The target is a transcriptional regulator of the AsnC family, possibly a single domain of it. Its binding site combines a helical surface with an adjacent strand.

Target sequence: MTRHYLDSLDRKILKLIGENARIPFLEVARECEVSGAAIHQRIQKLTSLGVLKGSGFVIDPEKIGYETCAYVELYLKDPSTFDDVVEKLRQIPEVTECHFTTGGCDLFIKLYAKNNHHMLNIIHDQLQPLGLSRSETIVSLNVAIDRQLPIPSEEDATDDDDDESEDEMADKTEEGVGDDL

Starting minibinder: RRLSREERIARLARHLASDYGSIELRVAGPRPSGDGRFTLYLEFEDREYDSEFVIIYEFESEEEFDRQVREFLEE

In silico complex, binder last:
């Protein structure tokens, strides 16, 4: 339905800015062999589509004092409290991810702590009061790989032969206009 | 003087639980991880919240486990 509203220019732009978010748009324009106005319009499109969600510096948590990274499976005593628990987890700044997963646990979270002692304090003082029957924490010793996904090529995006007519109809404006009629 | 692995694990568990009188070590021990790593499994009962929690430490080797536990206990 929507898998081809990024063309080759869009993908080249995303690759360049994904490798260096501070690359000047005039340099992007030069590399893509288009005008600066064309780059600006494409960035606005990609942002409005939600493809570009923002930018920021990537910071190494260990170098700012978070020595411990842990993943925690949470098991709720009462599953009906799920929404309340998620909202309370949102208020814990050391919790950086919260997932509802398939499998045995009710919630799967990622947290950072300054050290093992701080991690136990978070578990006991912040997680245990949430109404857990059990939690299981796996302590990560280091992050061996942490990176963004590669931008798929247009060739990879068009390998599905049974959708080629929709590929032509999947013009990015068609999806938005189709909802409007 | 050399502490056994069992003695180091017991000291780690007591140190981790030292702030909370309601927490009691239930099960401890190394586990094979199946991928060549050295895995330490610590299971606690928490009487304050009528629950349990498990902490799993993974180390790239037994030597790394010994080093990190020794450093932690010297904090």
């Amino acid at each position: 339905m929507t898998r081809h509203y990024l063309d080759s220019l869009d993908r080249k732009i995303l690759k360049l800015i994904g490798e260096n978010a501070r690359i000047p748009f005039l340099e992007v324009a030069r590399e893509c062999e288009v005008s600066g106005a064309a780059i600006h319009q494409r960035i606005q499109k990609l942002t409005s589509l939600g493809v570009l969600k923002g930018s920021g510096f990537v910071i190494d948590p260990e170098k700012i004092g978070y020595e411990t990274c842990a993943y925690v499976e949470l098991y709720l005593k009462d599953p009906s409290t799920f929404d309340d628990v998620v909202e309370k987890l949102r208020q814990i700044p050391e919790v950086t991810e919260c997932h509802f997963t398939t499998g045995g646990c009710d919630l799967f979270i990622k947290l950072y702590a300054k050290n093992n002692h701080h991690m136990l304090n978070i578990i006991h003082d912040q997680l245990q009061p949430l109404g857990l029957s059990r939690s299981e924490t796996i302590v990560s010793l280091n992050v061996a790989i942490d990176r963004q996904l590669p931008i798929p090529s247009e060739e990879d995006a068009t390998d599905d032969d049974d959708d080629e007519s929709e590929d032509e109809m999947a013009d990015k404006t068609e999806e938005g206009v189709g909802d409007d009629l | 003087r050399r502490l056994s692995r069992e003695e180091r694990i017991a000291r780690l568990a007591r140190h981790l639980a030292s702030d909370y009188g309601s927490i009691e070590l239930r099960v401890a021990g190394p586990r094979p991880s199946g991928d060549g790593r050295f895995t330490l499994y610590l299971e606690f009962e928490d009487r304050e919240y009528d629950s349990e929690f498990v902490i799993i430490y993974e180390f790239e080797s037994e030597e790394e486990f010994d080093r990190q536990v020794r450093e932690f206990l010297e904090e």

Every interface here is generated by a model, and every effect on binding is predicted from those structures, not measured.

The binder has 75 residues, so all higher numbers belong to the target. The binder's third strand pairs with target Ser133 to Val139 through backbone hydrogen bonds. Binder Phe53 and Ile55 cover a patch formed by Met119, Leu120 and Ile123, while Tyr20, Ile23 and Tyr49 surround His124. Each candidate is built from, and compared with, the best design so far, called the template.

## Candidate 1

The swaps are p.Ile56Leu and p.Glu60Asp. Ile56, in the third strand, rests against target Glu136 and Ile138 and pairs with Thr137 and Val139; loop residue Glu60 grazes Leu141. Predicted affinity is essentially unchanged, and the template stays. Leu56 retains only the Thr137 backbone bond, but extra packing by Phe53 and Ile55 may compensate.

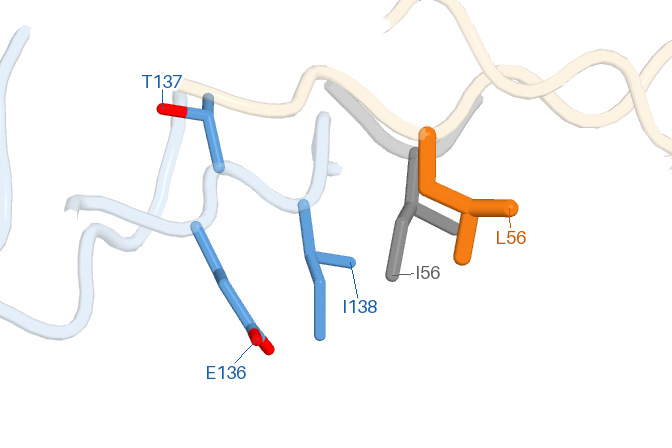
The p.Ile56Leu swap, with the old side chain gray, the new one orange, and target Glu136, Thr137 and Ile138 blue. In every panel, a dashed line is a polar contact in that particular model; the text counts only contacts that most of the models share.

## Candidate 2

This candidate combines p.Asp46Leu and p.Asp50Asn. Second-strand Asp46 hydrogen-bonds to target Gln128, and third-strand Asp50 has a backbone hydrogen bond to Lys77. The pair is predicted to be severely damaging and is dropped. No reliable pose emerges. Leucine cannot reproduce the Gln128 bond, which is one possible cause.

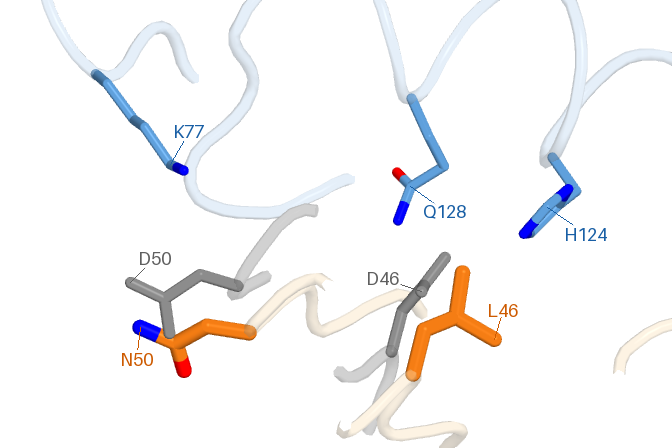
The swaps p.Asp46Leu and p.Asp50Asn, overlaid on the template's pose, with target Lys77, His124 and Gln128.

## Candidate 3

Here p.Asp19Ala alters a loop residue bonded to target His117, and p.Glu43Gln alters a second-strand salt-bridge partner of Arg134. Predicted affinity falls sharply, so the template stands. The binder cannot be placed with confidence. Removing these acidic contacts may be responsible, though their effects cannot be separated.

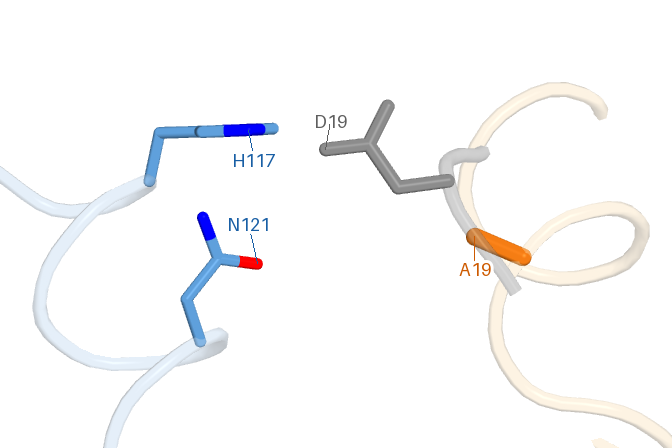
The p.Asp19Ala swap beside target His117 and Asn121.

## Candidate 4

The swaps are p.Glu52Lys and p.Gln68Phe. Glu52 pairs with the target strand and forms a salt bridge with Arg134; Gln68, in the second helix, has no stable contact. The candidate greatly underperforms in silico and is set aside. Its binding mode is uncertain, but a lysine beside Arg134 would plausibly turn attraction into repulsion.

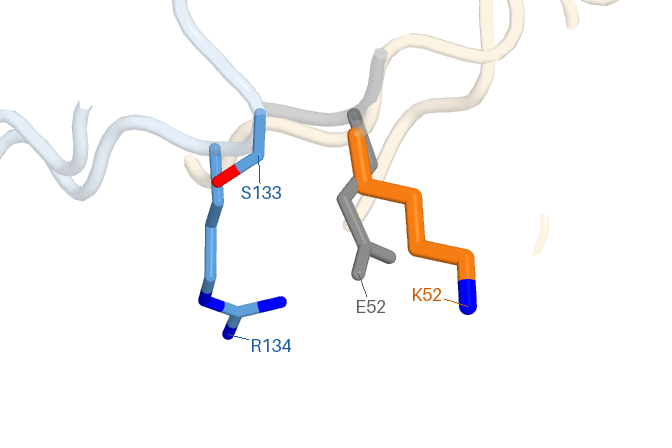
The p.Glu52Lys swap, overlaid on the template's pose, with target Ser133 and Arg134.

## Candidate 5

In the first helix, p.Leu16Val changes a residue that brushes target Asn116 and Leu120, while p.Phe53Trp changes the ring lying on Leu120 and Ile123. Together they are predicted to diminish binding heavily, and neither is kept. With no trustworthy pose, the cause is speculative: tryptophan may crowd the patch, and valine tends to suit helices less well than leucine.

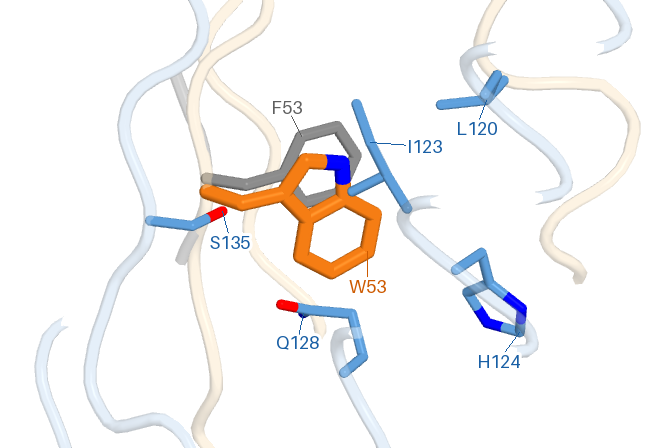
The p.Phe53Trp swap, overlaid on the template's pose, with target Leu120, Ile123 and His124.

## Candidate 6

This candidate carries p.Tyr49His and p.Phe72Tyr. Loop residue Tyr49 lies against target His124, Gln128 and Pro129, with a backbone bond to Lys77; second-helix Phe72 has no lasting contact. The swaps are predicted to be tolerated, without displacing the template. His49 preserves those contacts, suggesting that a smaller ring suffices, and Tyr72 just reaches His117.

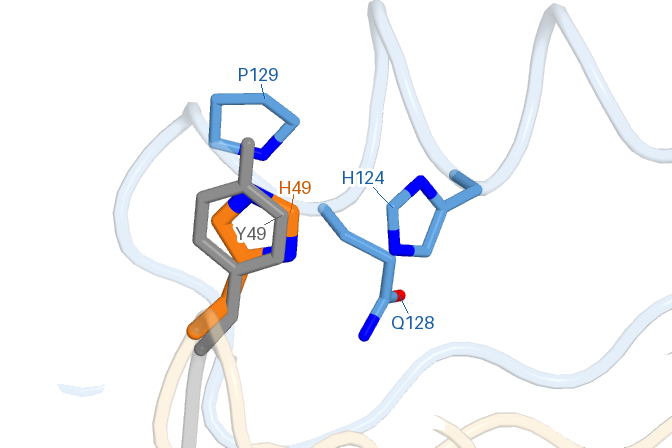
The p.Tyr49His swap with target His124, Gln128 and Pro129.

## Candidate 7

The swaps are p.Leu12Phe and p.Val54Thr. First-helix Leu12 has no stable target contact, whereas Val54 pairs with Ser135 and Thr137 and touches Glu136. Predicted affinity rises, and this becomes the template.

Thr54 keeps the same contacts, and its branched, polar side chain may suit a strand position beside glutamate. Phe12 only skims Asn116, but binder Leu16 now meets Asn116, Phe72 meets His117 and Ile55 meets Thr137, so packing may improve indirectly. The Asp19 bond to His117 and the Glu43 salt bridge disappear, suggesting neither is indispensable.

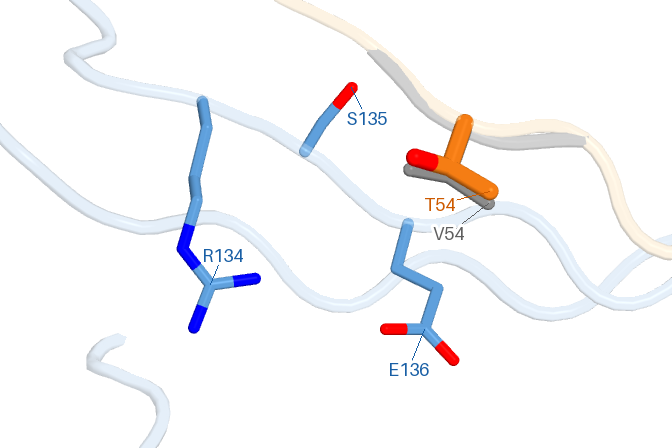
The p.Val54Thr swap with target Arg134, Ser135 and Glu136.

## Candidate 8

Here p.Glu48Gln modifies a loop residue hydrogen-bonded to target His124, and p.Glu58Pro modifies a third-strand residue touching Leu141. The pair is predicted to be harmless but offers no gain and is not retained. Gln48 keeps the bond, which apparently needs no charge. Pro58 contacts Val139 and Leu141, perhaps fitting because it lies beyond the paired stretch.

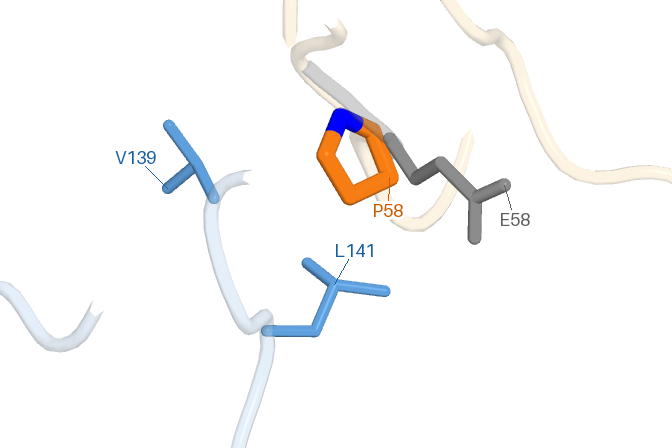
The p.Glu58Pro swap with target Val139 and Leu141.

## Candidate 9

Both p.Ile23Lys and p.Glu48Tyr concern target His124, which first-strand Ile23 leans against and Glu48 hydrogen-bonds to. They are predicted to be very harmful and are discarded. No dependable pose results. A charge in place of hydrophobic packing, or a bulky ring in the loop, could disrupt the fit around the histidine.

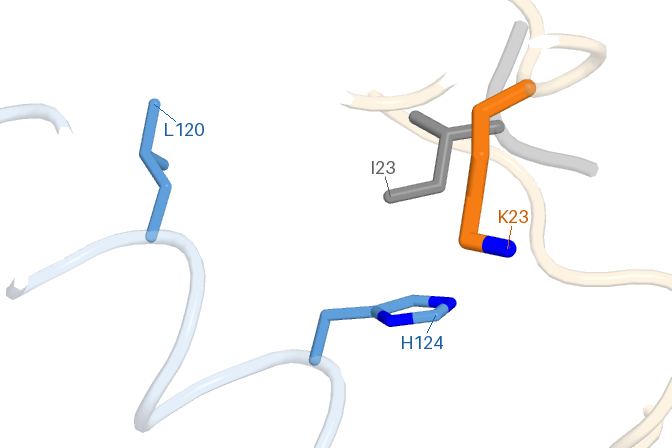
The p.Ile23Lys swap near target Leu120 and His124.

## Candidate 10

The third strand receives p.Ser51Asp and p.Thr54Lys. Ser51 hydrogen-bonds to target Gln128, and Thr54 pairs with Ser135 and Thr137 while touching Glu136. In silico, the candidate performs about as well as the template, which stays. Both new residues keep these contacts. Position 54 probably accepts varied side chains because its hydrogen bonds use the backbone.

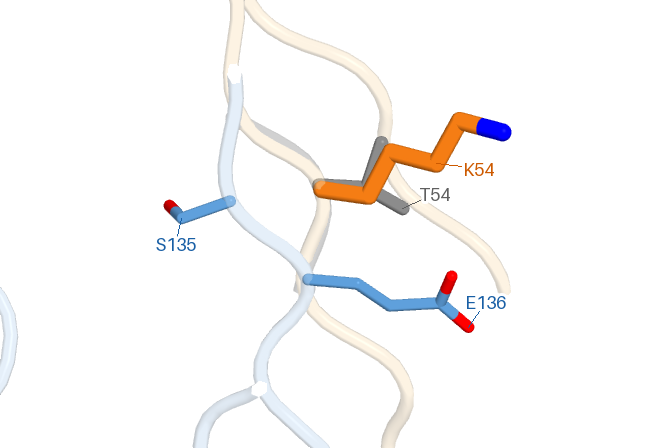
The p.Thr54Lys swap with target Ser135 and Glu136.

## Candidate 11

The loop swaps are p.Asp19His and p.Tyr49Ile. Asp19 now only grazes target His117 and Asn121, while Tyr49 covers His124, Gln128 and Pro129. Predicted affinity drops steeply, and the template is unchanged. His19 remains marginal, and Ile49 keeps Gln128 but loses His124 and Pro129. Since histidine at 49 holds those contacts, a flat ring seems to matter there.

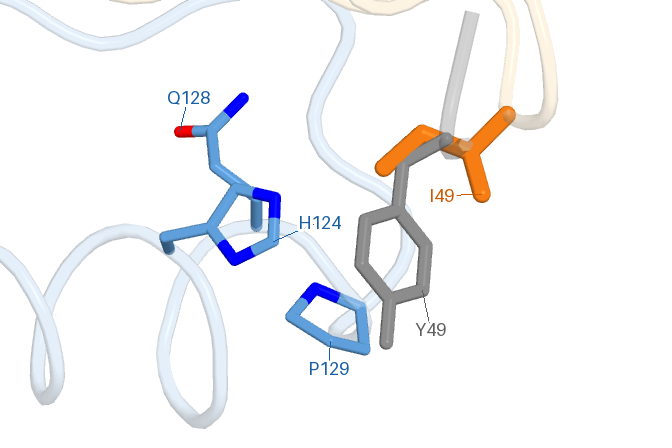
The p.Tyr49Ile swap with target His124, Gln128 and Pro129.

## Candidate 12

This candidate joins p.Asp46Asn with p.Phe53Leu. Asp46 bonds to target Gln128, and Phe53 spans Leu120 and Ile123. It underperforms by a wide margin in silico and is dropped. Asn46 keeps its bond, but Leu53 loses Leu120, and the bonds from Tyr20 to Asp125 and Glu48 to His124 vanish. Taken with the tryptophan result, this suggests a close size requirement at 53, although neither swap is tested alone.

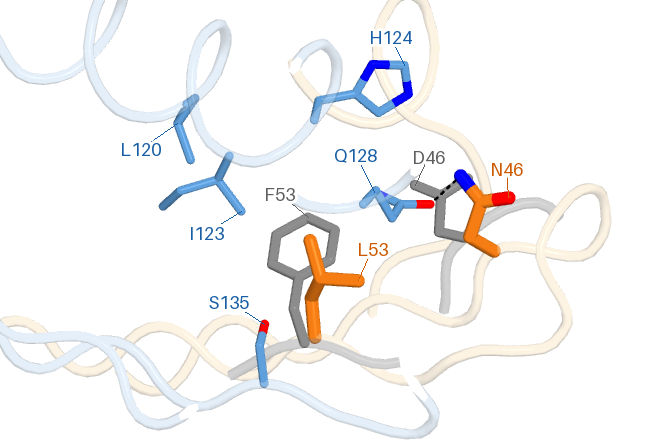
The swaps p.Phe53Leu and p.Asp46Asn with target Leu120, Ile123, His124 and Gln128.

## Candidate 13

The swaps are p.Ser51Val and p.Gln68Tyr. Ser51 bonds to target Gln128, and Gln68 makes no persistent contact. The combination is predicted to boost binding and becomes the template.

Val51 trades the hydrogen bond for packing against Gln128, Leu132 and Arg134. Tyr68 bonds to Asn116 and lies against Leu141, which binder Phe59 also now contacts. The broader packing plausibly outweighs the loss of backbone bonds to Lys77, and either swap could contribute.

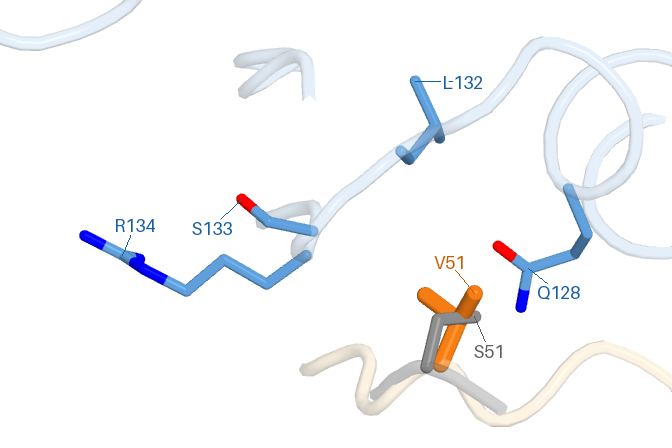
The p.Ser51Val swap with target Gln128, Leu132, Ser133 and Arg134.

## Candidate 14

The first helix receives p.His15Lys and p.Leu16Phe. His15 touches and hydrogen-bonds to target His117, and Leu16 sits against Asn116 and Leu120. Predicted affinity falls, so neither is kept. Lys15 has no stable contact. Phe16 adds Met119, but binder Ile55 loses it, so the ring may merely displace a neighbour while the His117 contact is given up at position 15.

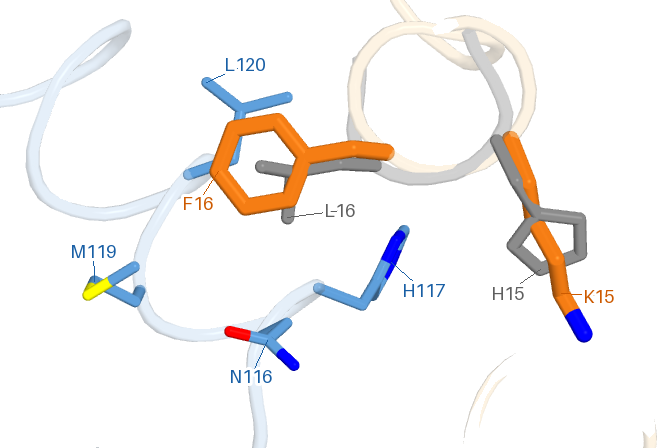
The swaps p.His15Lys and p.Leu16Phe with target Asn116, His117, Met119 and Leu120.

## Candidate 15

Here the swaps are p.Leu16Gln and p.Phe72Asn. Both original residues touch target Asn116, with Leu16 also on Leu120 and Phe72 on His117. The pair is predicted to be highly damaging and is set aside. Gln16 scarcely reaches its partners, Asn72 disengages, and binder Tyr57 loses its Asn116 bond. The polar amides probably cannot replace the hydrophobic packing.

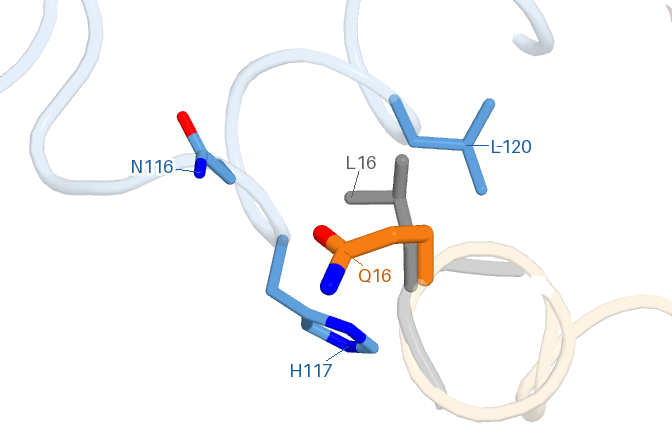
The p.Leu16Gln swap with target Asn116, His117 and Leu120.

## Candidate 16

The swaps are p.Ile9Ala in the first helix and p.Pro32Lys in the first strand, where neither original residue has a stable target contact. The candidate outperforms the template in silico and replaces it. The new residues also stay clear of the target. Binder Ile55 gains packing with Thr137 and Asp19 loses a bond to Asn121, but the contacts do not explain the gain.

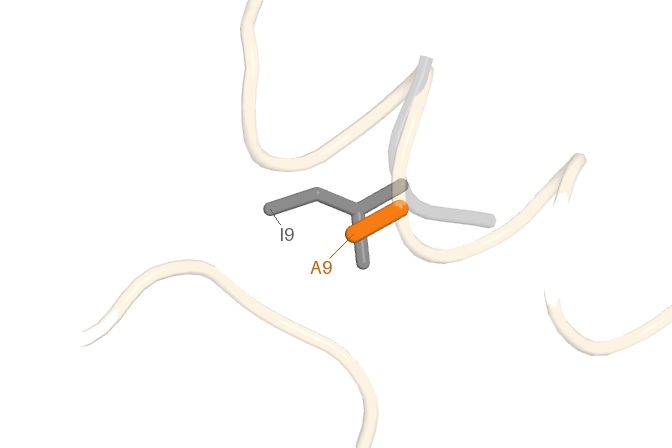
The p.Ile9Ala swap, with no target residue close enough to draw.

## Resulting design

Candidate 16 is the best overall and far outperforms the start in silico, with a confidently modelled interface. It carries p.Ile9Ala, p.Leu12Phe, p.Pro32Lys, p.Ser51Val, p.Val54Thr and p.Gln68Tyr.

Final sequence: RRLSREERAARFARHLASDYGSIELRVAGPRKSGDGRFTLYLEFEDREYDVEFTIIYEFESEEEFDRYVREFLEE

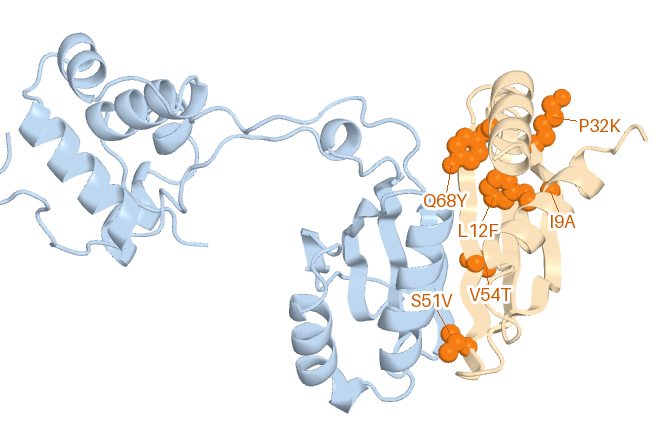
The final complex, with the target pale blue, the binder pale orange, and side chains that differ from the start as orange spheres.

## What the predictions favor

The predictions favor a binder strand whose positions 52, 54 and 56 pair with target Ser135, Thr137 and Val139. Around that pairing they favor hydrophobic side chains: valine at 51, phenylalanine at 53 and isoleucine at 55. Position 54 is more permissive.

Near target His124, the preferred binder residues are Tyr20, a hydrophobic residue at 23, a hydrogen-bonding one at 48 and a flat ring at 49. Near Asn116 and His117, they are His15, Leu16, tyrosines at 57 and 68, and an aromatic at 72.

Because the swaps come in pairs, individual preferences remain inferences. The predictions argue against lysine at 15, 23 or 52, resizing Phe53, removing the ring at 49, leucine at 46, and polar amides at 16 and 72.